# Design review: a nanobody against the EthD domain-containing protein of Talaromyces

The surface at issue on this fungal protein has two characters. One part is greasy: strand residues I7, V77, F79, I116 and L118, with M85 and F88 from a helix beside them. The other is polar and charged: R98, E102, E105 and E106 along a helix, and R111 in a nearby loop. A binder that covers both has to satisfy oily side chains and charges of either sign.

The binder is a nanobody, numbered sequentially along the chain shown, so positions may differ from standard antibody schemes. Structures and effects alike come from computation, with interface scores standing in for experiment; nothing here is measured.

Target: MPIQGLIIAYRKPGLSPAEFQTHYENNHVPILQRLAGDDFFLSHQRFYLSRGDGVPTPATIVLGGDQDFDYDALTIVTFKDKEHMDRFNAKTGSPEARQEIEADEERFVDRSKLKIVLFGDVKETVNEKV

Starting binder: QVQLVESGGGLVQAGGSLRLSCAVSGRIDITYSIGWFRQAPGKEREFVATIRLRDDSTLYADSVKGRFTISRDTAKNMVFLQMNSLKIEDTALYYCAVRRGGGMFNFDPRTGYYYWGQGTQVTVSS

The starting binder has no trustworthy modelled placement on the target, so its contacts cannot be described. It is the first incumbent.

## 1. G103Y + F105L

Both mutations fall in CDR3. G103 has no side chain and F105 carries a large aromatic one, but what either touches in the incumbent is unknown.

With G103Y + F105L, the binder may well bind the target less avidly, by prediction. The mutant's placement is no more reliable than the incumbent's, so the contacts offer no explanation. The starting binder stays the incumbent.

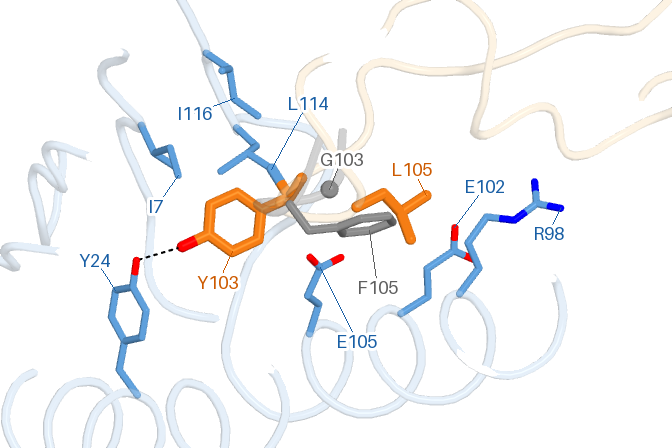
Close-up of G103Y + F105L near target residues R98, E102, E105 and I116, with the old side chains in gray, the new ones in orange and the target's residues in blue. In every panel, a dashed line is a polar contact in that particular model; the discussion ignores those that don't recur across predictions.

## 2. R100S + Y114L

Two more CDR3 mutations: R100 is long and positively charged, Y114 aromatic. Their contacts in the incumbent are also unknown.

The note on R100S + Y114L reads: probably a much better binder, as predicted. The modelled pose is now dependable. S100 hydrogen-bonds to the target's E102, and L114 lies against R98. One possible reason is that removing the positive charge of R100 spares a clash with the target's own R98, though the two mutations cannot be separated. This mutant becomes the incumbent.

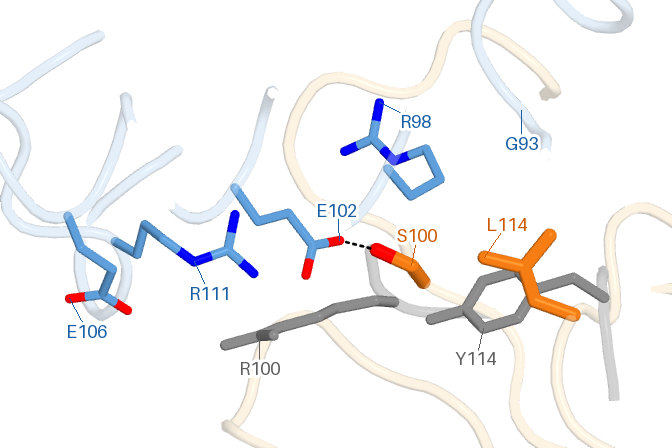
Close-up of R100S + Y114L, with target residues R98, E102 and R111 among those drawn.

## 3. I30P + F107L

In the incumbent, I30 in CDR1 rests on the target's S112, and F107 in CDR3 packs against M85 and L118.

Under I30P + F107L, the interface with the target is predicted to become weaker. P30 holds no lasting contact. L107 reaches V77, F79 and L118 but leaves M85, and the whole pose shifts. The binder's M104 gains I7 and Y24 of the target, while Y32 loses both its hydrogen bond to E102 and its packing there. The lost polar contacts probably outweigh the new greasy ones, but neither mutation can be blamed alone. The incumbent stands.

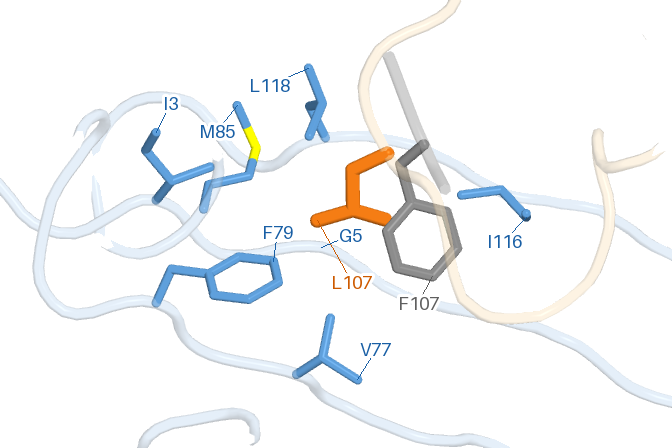
Close-up of F107L, the old binder laid onto the new pose, with target residues V77, F79, M85 and L118 among those drawn.

## 4. Y32I

Y32, in CDR1, both hydrogen-bonds to the target's E102 and packs against it.

On the matter of Y32I, predicted binding suffers badly. The model no longer gives a placement worth reading, so no replacement contacts can be named. The likely reason is that isoleucine, though bulky, has no polar group in its side chain to hydrogen-bond with E102. The incumbent is unchanged.

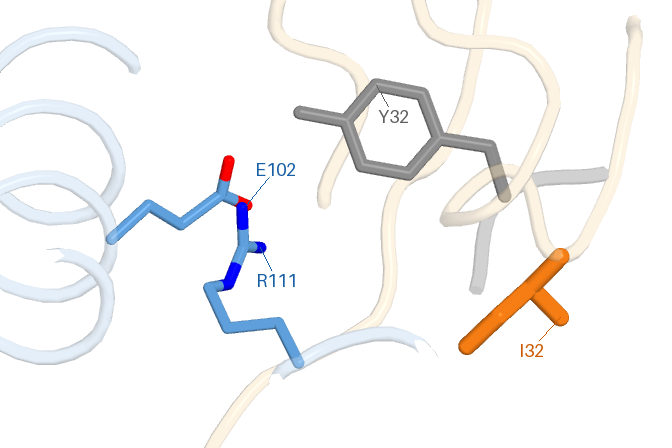
Close-up of Y32I with target residues E102 and R111.

## 5. Y32D + T111Y

The same tyrosine, with its hydrogen bond and packing on E102, now gives way to an acid. T111, in CDR3, has no lasting contact with the target to lose.

As far as binding the target goes, Y32D + T111Y is strongly detrimental, by prediction. Again the pose cannot be relied on. Aspartate would bring a negative charge towards the negative E102, a plausible cause of trouble, although T111Y may contribute. The mutant is set aside.

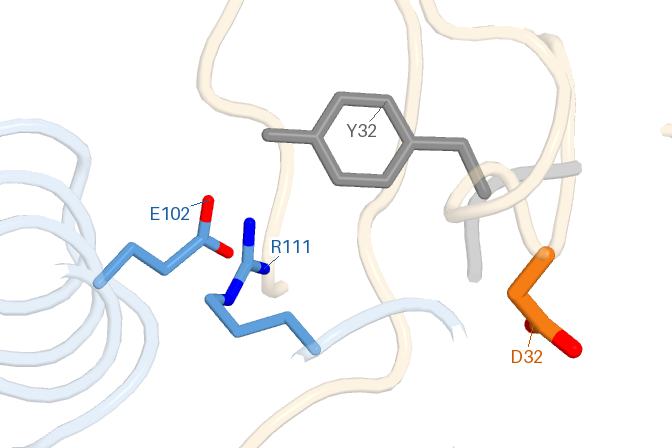
Close-up of Y32D with target residues E102 and R111.

## 6. D29F

D29, in CDR1, forms a salt bridge with the target's R111, while sitting uncomfortably near the like-charged E106.

With D29F, the binder may well bind the target far less avidly, according to the model. No reliable pose remains. Phenylalanine removes the awkward neighbour of E106, but also the negative charge that pairs with R111, and that second loss is the likelier explanation. The incumbent keeps D29.

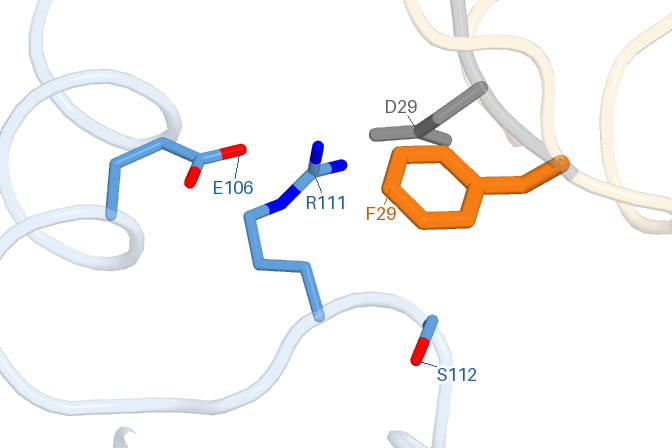
Close-up of D29F with target residues E106, R111 and S112.

## 7. I30L + Y115H

I30 still rests on the target's S112. Y115, in CDR3, makes only glancing contact with P95.

The note on I30L + Y115H reads: probably a much worse binder, as predicted. The placement becomes unreliable, and the modest contacts of the old residues do not explain so large a drop. Nor can the two mutations be told apart. Neither is carried forward.

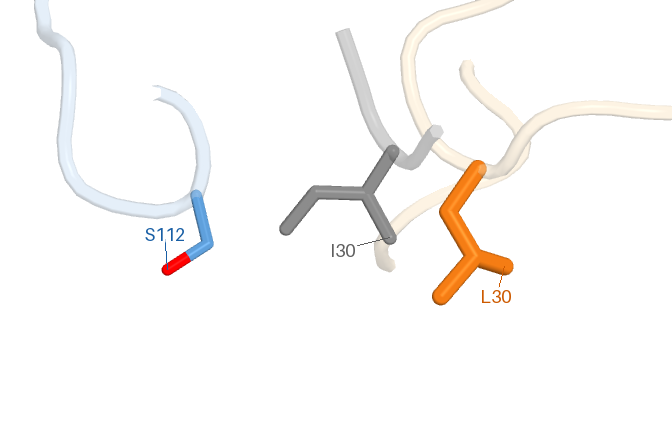
Close-up of I30L with target residue S112.

## 8. M104H + F107T

Both residues are in CDR3. M104 packs on the target's R98; F107 lies against M85 and L118.

Under M104H + F107T, the interface with the target is predicted to become much stronger. H104 keeps the contact with R98, and the smaller T107 keeps L118 but gives up M85. Nearby, the backbone of G101 gains a hydrogen bond to R98. That bond may help, but the contacts hardly account for the size of the gain, and the credit cannot be divided. This mutant is the new incumbent.

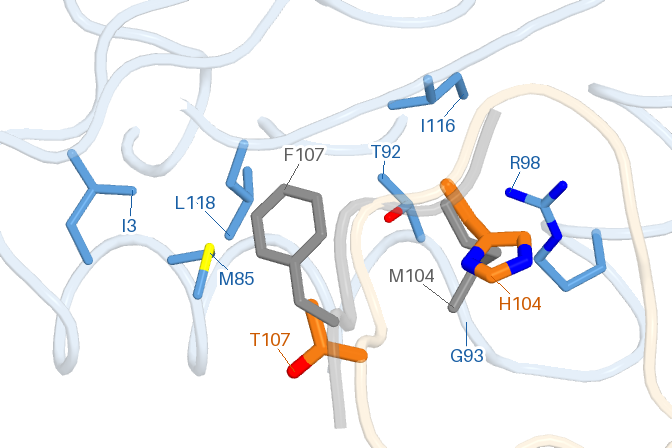
Close-up of M104H + F107T, with target residues M85, R98, I116 and L118 among those drawn.

## 9. I30V

I30 is mutated alone here, from its place against the target's S112.

On the matter of I30V, predicted binding is essentially unaffected. V30 still packs on S112, while the neighbouring T31 loses its packing on R111. Valine is only slightly smaller and just as oily, which probably explains the small effect. With no gain to justify a change, the incumbent keeps I30.

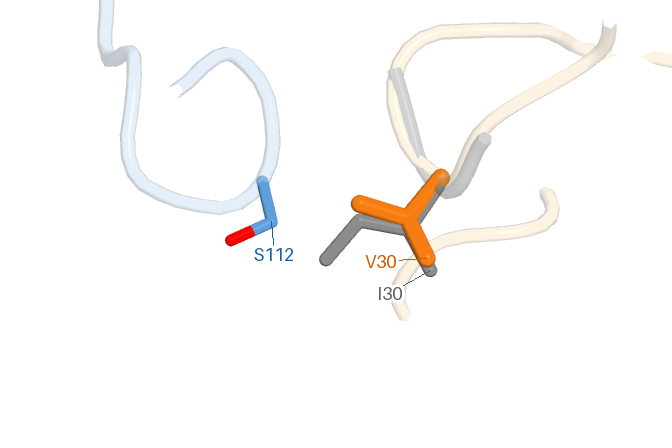
Close-up of I30V with target residue S112.

## 10. I30D

The same isoleucine, packed on S112, is now exchanged for a negatively charged residue.

As far as binding the target goes, I30D is beneficial, by prediction. D30 itself makes only light contact with R111 and S112. The binder's R54, in CDR2, gains a hydrogen bond to the backbone of R111, while S100 loses one to R98. A negative charge near the positive R111 is a reasonable explanation. D30 enters the incumbent.

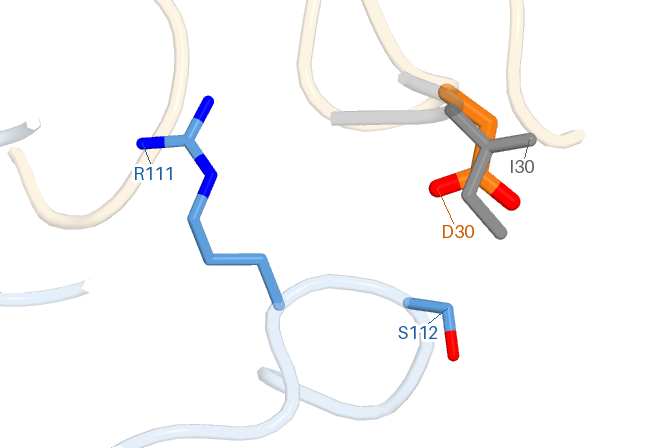
Close-up of I30D with target residues R111 and S112.

## 11. D29E + R54E

D29 holds its salt bridge with R111, close to E106. R54 hydrogen-bonds to the backbone of the target's R111, S112 and L114.

With D29E + R54E, the binder may well bind the target far less avidly, in the model's view. Neither glutamate keeps a lasting contact. D30 takes over a salt bridge with R111, but T31 loses its contacts there and Y32 its hydrogen bond to E102. Losing R54's hydrogen bonds is probably part of the damage, though D29E clouds the verdict. The incumbent stays.

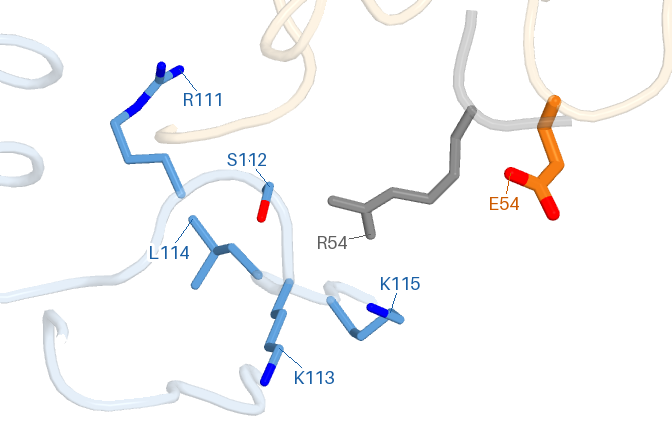
Close-up of R54E, with target residues R111, S112 and L114 among those drawn.

## 12. G101N

G101, in CDR3, uses its backbone to hydrogen-bond with the target's R98 and E102.

The note on G101N reads: probably a worse binder, as predicted. N101 has no lasting contact. S100 and the backbone of G102 pick up hydrogen bonds to E102 and R98 respectively, yet Y32 loses R111 and the backbone of G103 loses E105. The added side chain probably needs room that glycine leaves free. G101 stays in the incumbent.

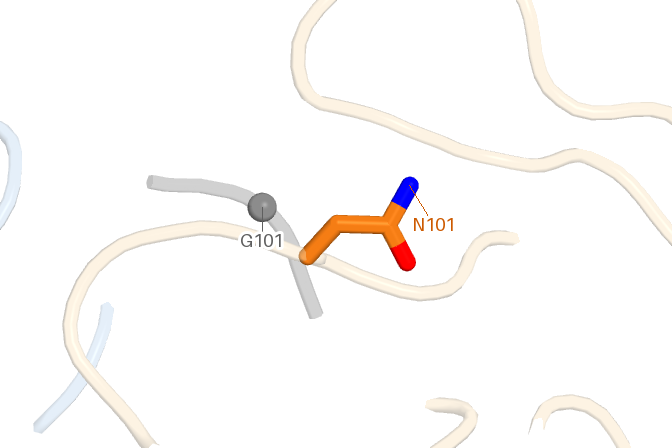
Close-up of G101N, the old binder laid onto the new pose, with no target residue near enough to be drawn.

## 13. S100T

S100 now packs on the target's R98.

Under S100T, the interface with the target is predicted to become weaker. Locally T100 looks busier, hydrogen-bonding to R98 and E102 and packing on E102. But Y32 loses its hydrogen bond to R111, and the backbone of G101 loses E102. The extra bulk of threonine may disturb these neighbours. The incumbent retains serine.

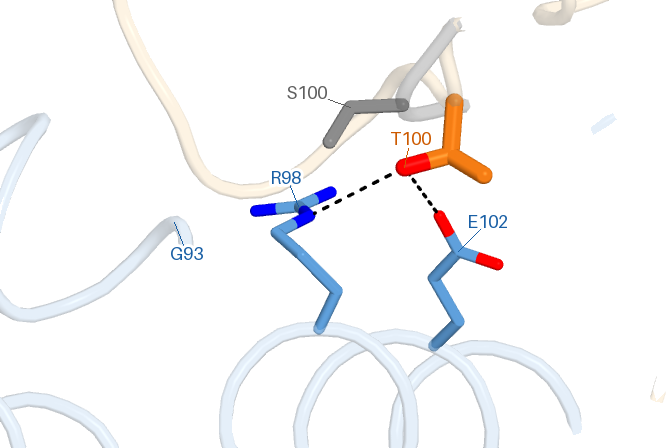
Close-up of S100T with target residues G93, R98 and E102.

## 14. Y32D + T107F

Y32 hydrogen-bonds to both E102 and R111 and packs on E102; T107 packs on L118.

On the matter of Y32D + T107F, predicted binding suffers severely. No dependable pose survives. An acid beside E102 again offers a likely reason, but the share due to F107 is unknown. The incumbent is untouched.

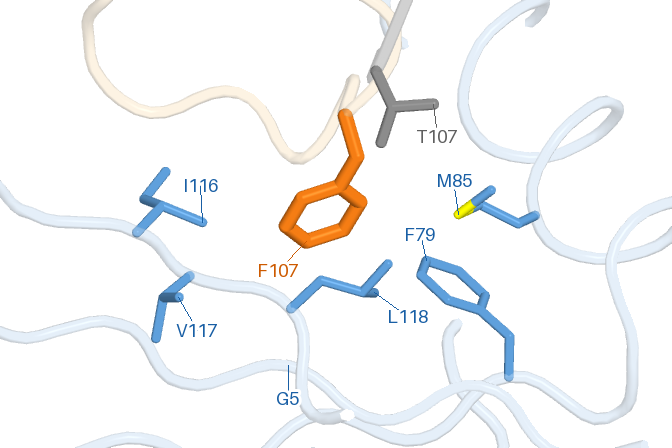
Close-up of T107F, with target residues F79, M85, I116 and L118 among those drawn.

## 15. G102W

G102, in CDR3, brushes lightly past the target's R98, E102, E105, R111 and L114.

As far as binding the target goes, G102W is detrimental, by prediction. W102 packs on I7, E105, L114 and I116 and hydrogen-bonds to E105, while its backbone bonds to R98. Even so, Y32 loses R111, and the backbone of G101 loses both R98 and E102. The large ring probably displaces the contacts around it. The mutation is not kept.

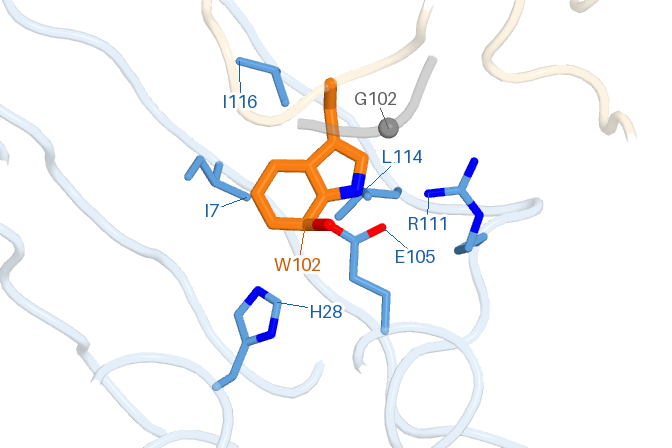
Close-up of G102W, the old binder laid onto the new pose, with target residues I7, E105, L114 and I116 among those drawn.

## The best design and what this target wants

The best design is the incumbent that carries R100S, Y114L, M104H, F107T and I30D. Its predicted advantage over the starting binder is large, and its modelled interface is confident.

Final binder: QVQLVESGGGLVQAGGSLRLSCAVSGRIDDTYSIGWFRQAPGKEREFVATIRLRDDSTLYADSVKGRFTISRDTAKNMVFLQMNSLKIEDTALYYCAVRSGGGHFNTDPRTGYLYWGQGTQVTVSS

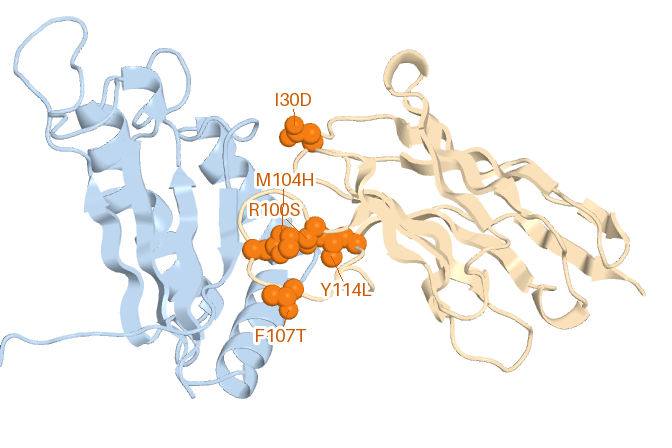
The whole final complex, with the target in pale blue, the binder in pale orange and the side chains that differ from the start as orange spheres.

The predictions favor a binder that meets the charged side of this surface with matched polar groups. Position 32 wants tyrosine, which serves E102 and R111 together; isoleucine alone fails there, and aspartate fails in both its pairings. Position 29 wants a negative charge opposite R111, and position 30 gains from one too, where valine changes little. R54 appears to be worth keeping for its hold on the loop backbone from R111 to L114, though it is tested only alongside D29E.

In CDR3, positions 101 and 102 are best left as glycine, since added side chains cost neighbouring hydrogen bonds. Position 100 suits small serine better than threonine. F105 fills the greasy pocket formed by I7, F41, V77, F79, M85 and I116, so a large aromatic looks suitable, but its only replacement comes with G103Y. L114 against P95 and R98, H104, and T107 against L118 belong to winning pairs, so their separate worth stays open.

What to avoid is an acid facing E102, the loss of the negative charge facing R111, and bulk in the glycine stretch. A new contact is no bargain if Y32 or the G101 backbone pays for it.